Side-chain changes in a minibinder against a glutaredoxin domain

The starting design was a helical minibinder of 88 residues, resting its first two helices against a glutaredoxin domain-containing protein from Marispirochaeta. The structures were models, and every binding outcome was a prediction drawn from them rather than a measurement.

Target sequence: MKADYTKPEGGLETPELTLYGLSFCDHCREAKELLESMGLSFRYLQVDRLPKKEIVRIKRKIEPAGGKSIVYPVLKTDNDFLYGFDQTIWQQKLRQAAEVR

Starting binder sequence: MPSSSYDIEELAEEILKLLREYLKNGGSEEARERIEERLQQIWLVNPEYAKAFAKALIEMIKENPELNTPEVKKVLEEIIKEVKKELQ

The two are predicted to dock like this:
Amino acid sequence: MKADYTKPEGGLETPELTLYGLSFCDHCREAKELLESMGLSFRYLQVDRLPKKEIVRIKRKIEPAGGKSIVYPVLKTDNDFLYGFDQTIWQQKLRQAAEVR
Amino acid sequence: MPSSSYDIEELAEEILKLLREYLKNGGSEEARERIEERLQQIWLVNPEYAKAFAKALIEMIKENPELNTPEVKKVLEEIIKEVKKELQ
């Protein structure tokens, strides 16, 4: 099977990834390191460092369905949210998204 | 294995540093506001976690005699009440 670890064709049209993390968070650091090791472009936000109004806005944006608590880190992809870092699951989903192209 | 991934001790040490700054500045309103803002951020992000954090913070204050005073206790209690009121 051909691994597709390059950016999508079109140069500047990569999937937009946003990693939502917290200060003093080991799993958030691990997630950030995974994305970097895969050569992916992403935005990183430490949610607990934002002004109060922004924290409220971001929580509403990223909260899971059914009123469940947010488990950090959260990765927003074009189509999906991943809650809570798991290296195997995150690698798999990110590779699958690249292969769909 | 999702985690509520804060390191409670590192977070509490950050608050201890802010409390030391509050005392150094003679209890200025600006220094008080910095403590309040940080605690609001912590409570807003994860209210359930904040209960465990508050317990750890109190225990760490007891280990630091310069912070284990009625003034620090009173100001911290006032700030936590305000933060909880805002969260409903």

The binder's first helix lay along the target loop bearing Ser23, Phe24 and Cys25. Its second helix crossed target Asp48 and Arg49 and reached Lys52 and Ile55. Each trial changed the binder and was compared with the baseline, the best design up to that point.

The first trial examined Ser3Tyr + Val45Tyr. Ser3, in the opening loop, grazed target Val71 and Tyr72, while Val45, on the second helix, sat against target Leu22, Val47, Asp48, Ile55 and Tyr72. Predicted binding was greatly diminished. No reliable pose emerged. A tyrosine ring may have been too large for the space around position 45, although the two changes were not separated.

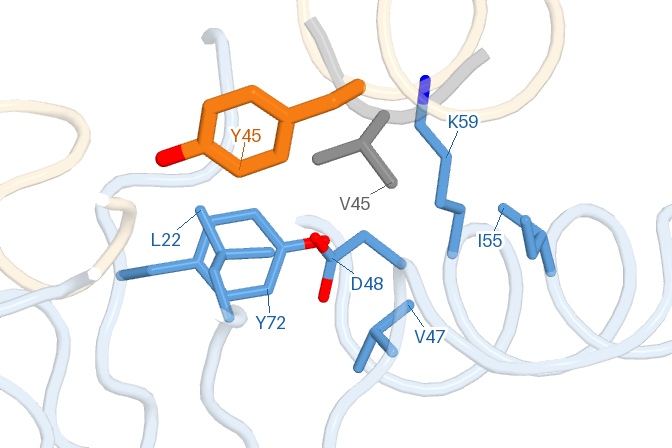
Val45Tyr is laid onto the baseline pose near target Leu22, Val47 and Tyr72, with the old side chain gray, the new one orange and target residues blue. Only one of the repeated predictions is pictured each time, with dashes for its possible hydrogen bonds; the text follows the consensus of the predictions, so the two can differ.

Next came Leu44Lys + Glu86Asp. Leu44, on the second helix, lay against target Lys52 and Ile55, and its backbone hydrogen-bonded to target Lys59. Glu86, on the fourth helix, formed a salt bridge with target Lys52. So changed, the binder was expected to bind far less strongly. Its placement became uncertain. Lysine probably brought unwelcome positive charge between the target's lysines, and the shorter aspartate may have fallen short of its partner.

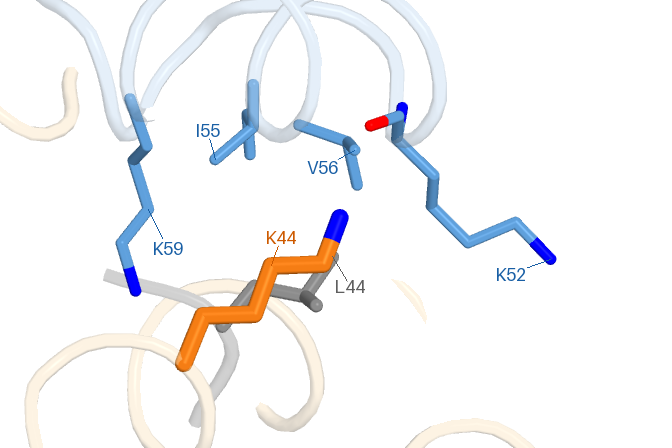
Leu44Lys is laid onto the baseline pose beside target Lys52, Ile55 and Lys59.

Arg38Ser + Pro47Ile altered the second and third helices. Arg38 made a salt bridge with target Asp48 and hydrogen bonds to its backbone and to target Ser23, despite lying near the like-charged target Arg49. Pro47 only brushed target Lys59. The pair seemed to hurt predicted binding badly. The model found no convincing arrangement, plausibly because serine had neither the reach nor the charge to maintain arginine's network.

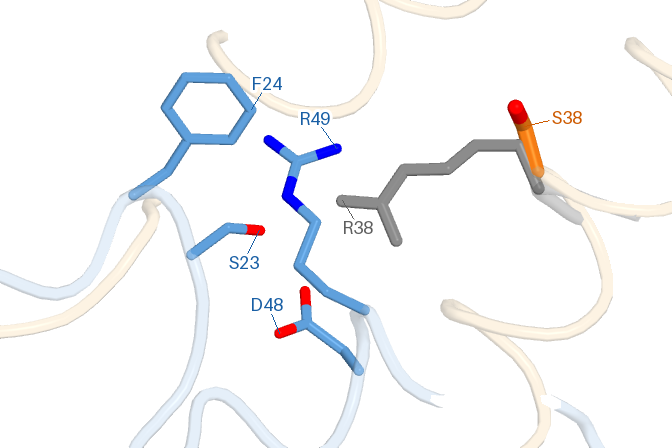
Arg38Ser is laid onto the baseline pose near target Ser23, Asp48 and Arg49.

Tyr6Phe + Arg38Glu revisited that arginine. Tyr6, on the first helix, rested on target Leu22, Ser23 and Asp48 and, like Arg38, hydrogen-bonded to target Asp48. Taken together, the changes appeared to disfavor binding strongly in the model. The pose could not be trusted. Glutamate would have faced target Asp48 with the same charge, a likely source of repulsion, while phenylalanine's share remained unknown.

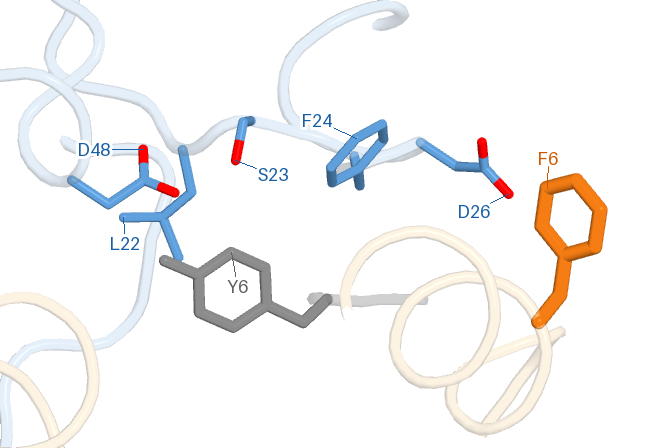
Tyr6Phe is laid onto the baseline pose near target Leu22, Ser23 and Asp48.

The fifth trial examined Leu11Val + Gln41Asn. Leu11, on the first helix, touched target Phe24. Gln41, on the second, lay against target Asp48, Arg49 and Ile55 and hydrogen-bonded to the backbone of target Leu50. Predicted binding was diminished. Val11 still met target Phe24. Asn41 hydrogen-bonded to the backbones of target Asp48 and Leu50 and kept target Ile55, but lost its other packing, while binder Glu48 gained a hydrogen bond to target Ser69. The shorter side chains perhaps filled the interface less well.

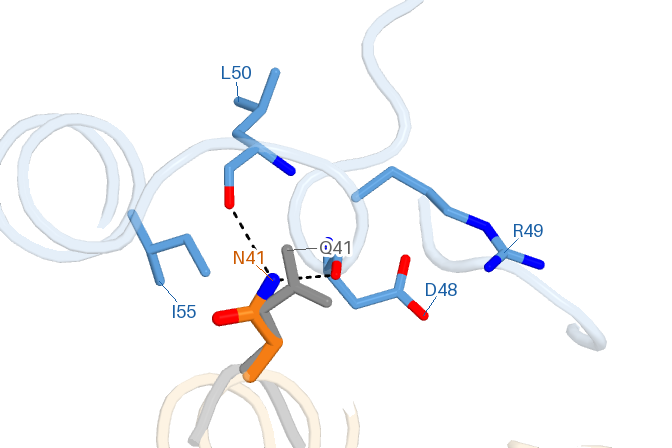
Gln41Asn is shown with target Asp48, Arg49, Leu50 and Ile55.

Gln40Pro + Gln41Tyr replaced the same glutamine and its neighbor, which leaned on target Lys52. With these changes the binder was expected to bind much less strongly. No dependable complex resulted. Proline lacks the backbone hydrogen that a helix needs and may have distorted the second helix, while tyrosine may have crowded glutamine's place.

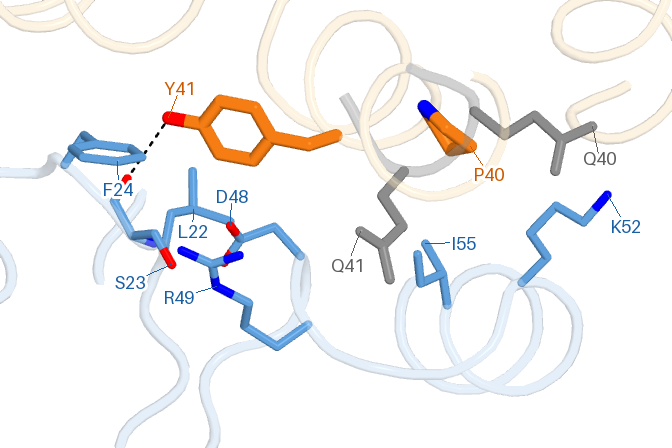
Gln40Pro and Gln41Tyr are shown with target Asp48, Arg49, Lys52 and Ile55.

Ser3Ile + Gln41Lys combined changes at the serine near target Val71 and the glutamine bonded to target Leu50. The pair seemed binding-neutral in the prediction. The pose shifted, and Ile3 grazed target Phe24. Lys41 kept the bond to the target Leu50 backbone and lay against target Lys52 and Ile55. Binder Tyr6 lost its packing on target Leu22 and Ser23 and its bond to target Asp48, but binder Asp7, Ile42 and Tyr49 gained contacts with target Asp26, Phe24 and Leu22, respectively. A long, flexible hydrogen-bond donor could apparently stand in for glutamine.

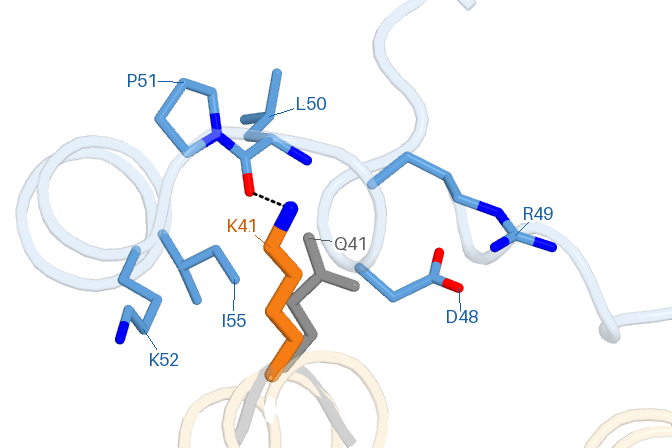
Gln41Lys is shown with target Leu50, Lys52 and Ile55.

Gln41Leu + Leu44Phe changed two residues that shared target Ile55 as a partner. Together they appeared to disfavor modeled binding heavily. The binder had no well-defined placement. Leucine's side chain could not have donated a hydrogen bond to target Leu50, and phenylalanine may have fitted poorly beside target Lys52 and Ile55.

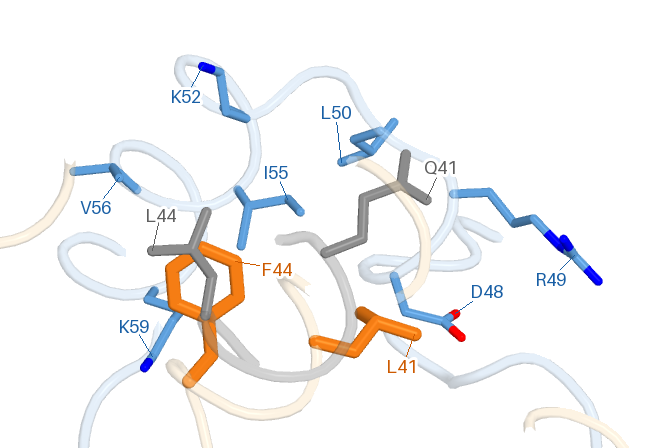
Gln41Leu and Leu44Phe are laid onto the baseline pose near target Leu50, Lys52 and Ile55.

The ninth trial examined Tyr6Phe + Glu14Leu, both on the first helix. Tyr6 was bonded to target Asp48, while Glu14 touched target Phe24 and formed a salt bridge with target Arg49. Predicted binding was sharply diminished. The pose was again unreliable. Leucine could not have supplied the salt bridge, a plausible cost, but Tyr6Phe had now appeared in two poor variants and could not be cleared.

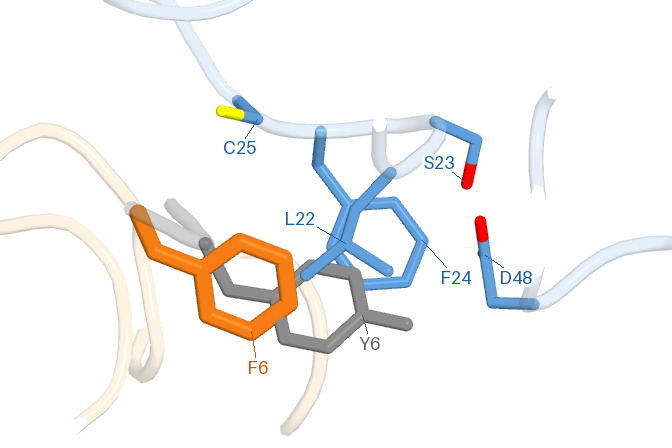
Tyr6Phe is shown with target Leu22, Ser23 and Asp48.

Pro2Val + Glu14Phe replaced that glutamate again, along with a loop proline that skimmed target Val71. This binder was expected to bind less strongly. Val2 made no lasting contact, and Phe14 met target Phe24 but lost the salt bridge. Binder Gln41 and Val45 shed some packing, and binder Glu10 came near the like-charged target Asp26. An aromatic contact apparently did not make up for the charge pair.

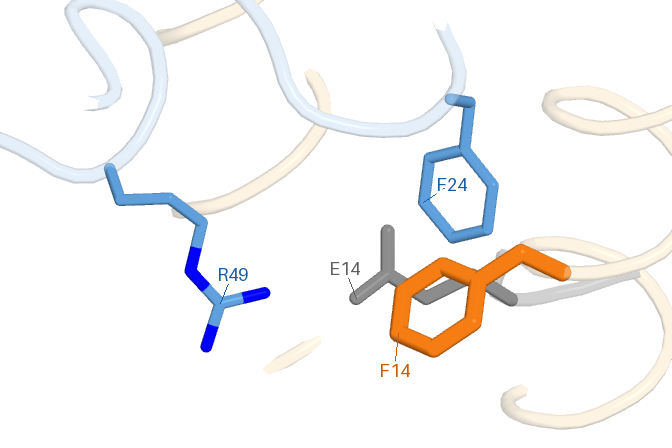
Glu14Phe is shown with target Phe24 and Arg49.

Pro2His + Tyr6Ile changed the proline near target Val71 and the tyrosine on target Leu22, Ser23 and Asp48. The pair seemed to leave predicted binding about level. Neither new residue held a steady contact. Binder Tyr49 settled against target Leu22 and Phe24, while binder Glu10 and Glu14 left target Phe24 and binder Gln41 left target Arg49. Tyr6's hydrogen bond thus looked dispensable, so its loss alone was a poor explanation for the phenylalanine variants.

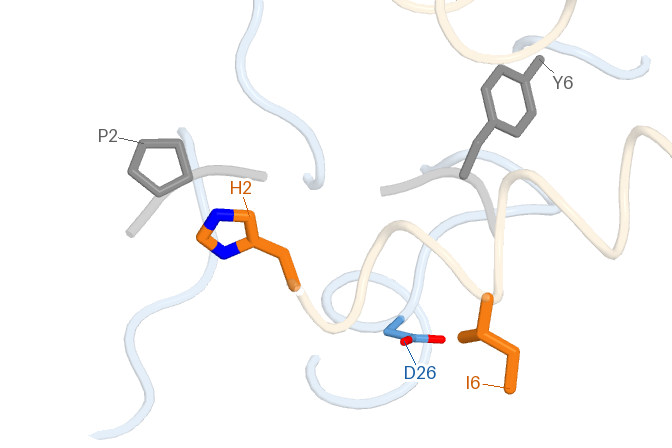
Pro2His and Tyr6Ile are shown near target Asp26, with the old binder laid onto the new pose.

Glu10Arg + Val45Ile involved the first-helix glutamate on target Phe24 and the valine in the patch around target Leu22 and Val47. Taken together, they appeared to favor binding in the model, and this design became the baseline. Arg10 still lay on target Phe24. Ile45 kept target Leu22, Val47 and Asp48, gave up target Ile55 and Tyr72, and gained a backbone hydrogen bond to target Lys59. Binder Gln40 slipped off target Lys52. Arginine may have suited the nearby target Asp26, and isoleucine may have fitted more snugly, but neither was tested alone.

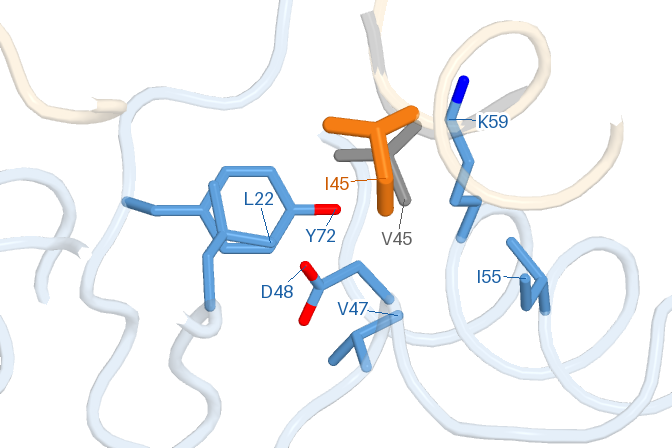
Val45Ile is shown with target Leu22, Val47, Asp48 and Lys59.

On that baseline, the next trial examined Leu11His + Arg38Tyr. Leu11 rested on target Phe24, and Arg38 linked target Ser23 and Asp48. Predicted binding was greatly diminished. No credible pose remained. Like serine and glutamate, tyrosine lacked the positive charge to pair with target Asp48, and the more polar histidine may have suited target Phe24 less well.

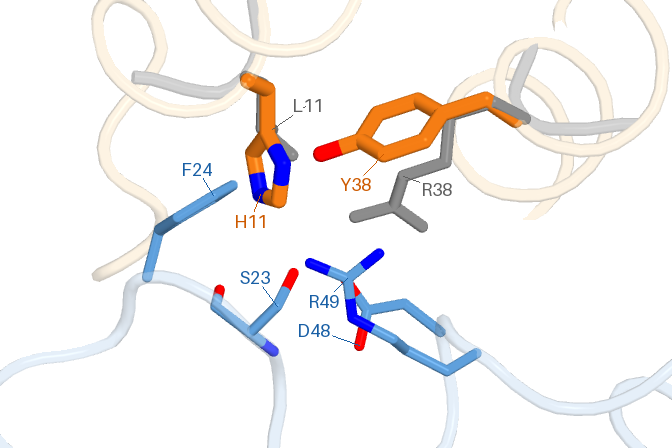
Leu11His and Arg38Tyr are laid onto the baseline pose near target Ser23, Phe24 and Asp48.

Tyr6Asn + Lys62Glu followed. Tyr6 still touched target Leu22 and bonded to target Asp48, whereas Lys62, on the third helix, had no regular partner on the target. The changed binder was expected to bind more strongly, and it became the baseline. The pose shifted, with Asn6 just reaching target Asp26 and Glu62 still without steady contact. Binder Met1 formed a backbone-to-backbone hydrogen bond with target Ile70. Binder Asp7 traded its bond to the target Phe24 backbone for one to the target Asp26 backbone and leaned on target Cys25, while binder Glu14 left target Phe24. The benefit may have come from this reseating, since the new side chains' own contacts did not explain it.

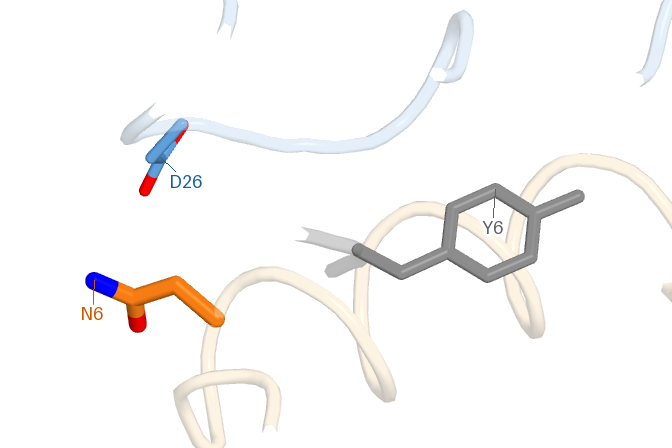
Tyr6Asn is shown near target Asp26, with the old binder laid onto the new pose.

Ile45Asn + Tyr49Phe altered the isoleucine against target Leu22, Val47 and Asp48 and a third-helix tyrosine on target Phe24. The pair seemed to hurt predicted binding severely. The binder could not be placed with confidence. A polar amide probably suited the largely nonpolar patch poorly, though losing tyrosine's hydroxyl may also have mattered.

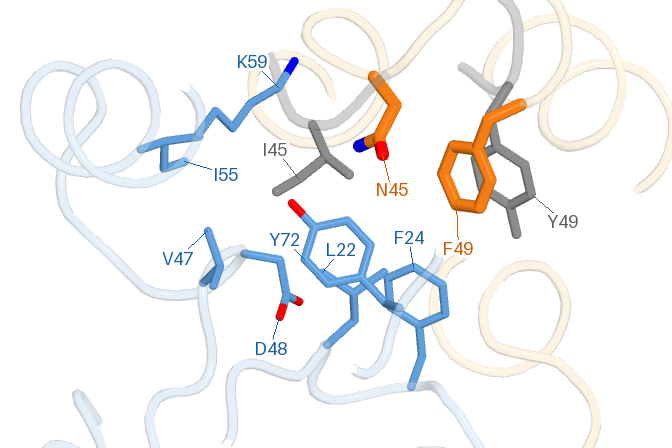
Ile45Asn and Tyr49Phe are laid onto the baseline pose near target Leu22, Phe24 and Val47.

Asp7Trp + Leu11Val changed the first helix. Asp7 touched target Cys25 and bonded to the backbone of target Asp26, despite their like charges, and Leu11 lay on target Phe24. Together the changes appeared to disfavor modeled binding strongly. Val11 kept its contact, but Trp7 found no stable partner, and binder Met1 lost its bond to target Ile70. The bulky ring may have unseated this end of the binder, although Leu11Val had also featured in an earlier decline.

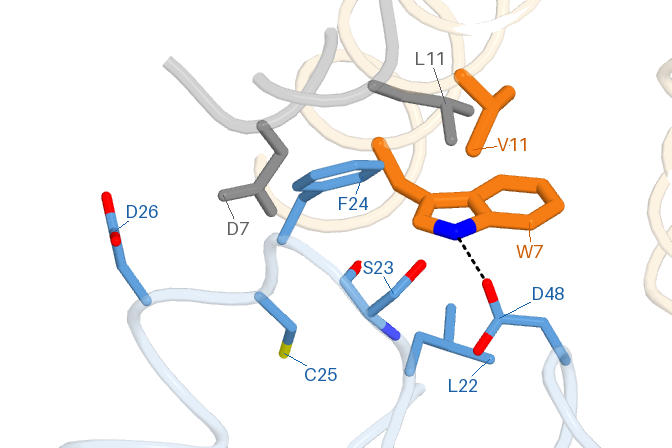
Asp7Trp and Leu11Val are shown with target Phe24, Cys25 and Asp26.

The best design overall carried Tyr6Asn + Glu10Arg + Val45Ile + Lys62Glu. It was predicted to bind far better than the start, with a confidently modeled interface.

Final binder sequence: MPSSSNDIERLAEEILKLLREYLKNGGSEEARERIEERLQQIWLINPEYAKAFAKALIEMIEENPELNTPEVKKVLEEIIKEVKKELQ

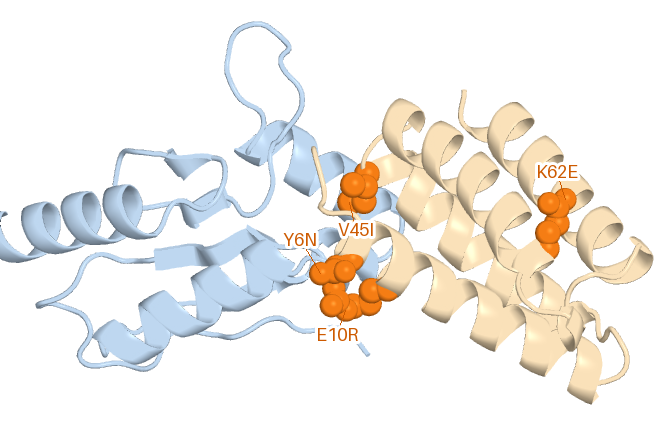
The whole final complex is shown with the target pale blue, the binder pale orange and the side chains that differ from the start as orange spheres.

Since changes always came in pairs, the preferences at single positions remained inferences. On the second helix, the predictions favored arginine at binder position 38, facing target Ser23 and Asp48, and a long hydrogen-bond donor, glutamine or lysine, at 41, facing the target Leu50 backbone. They favored medium-sized aliphatic residues at 44 and 45, with leucine against target Lys52 and Ile55 and isoleucine against target Leu22 and Val47.

Around target Phe24, they favored binder Leu11, Tyr49 and Arg10, the last of which also formed a salt bridge with target Asp26 in the final model. Binder Glu14 supplied the charge partner for target Arg49, and binder Asp7 and Met1 held the target backbone at Asp26 and Ile70. Position 6 needed no large side chain. The predictions argued for avoiding proline within the second helix, aromatic rings at binder positions 7, 41, 44 and 45, polar side chains at 44 and 45, and any loss of the charges at 14 and 38.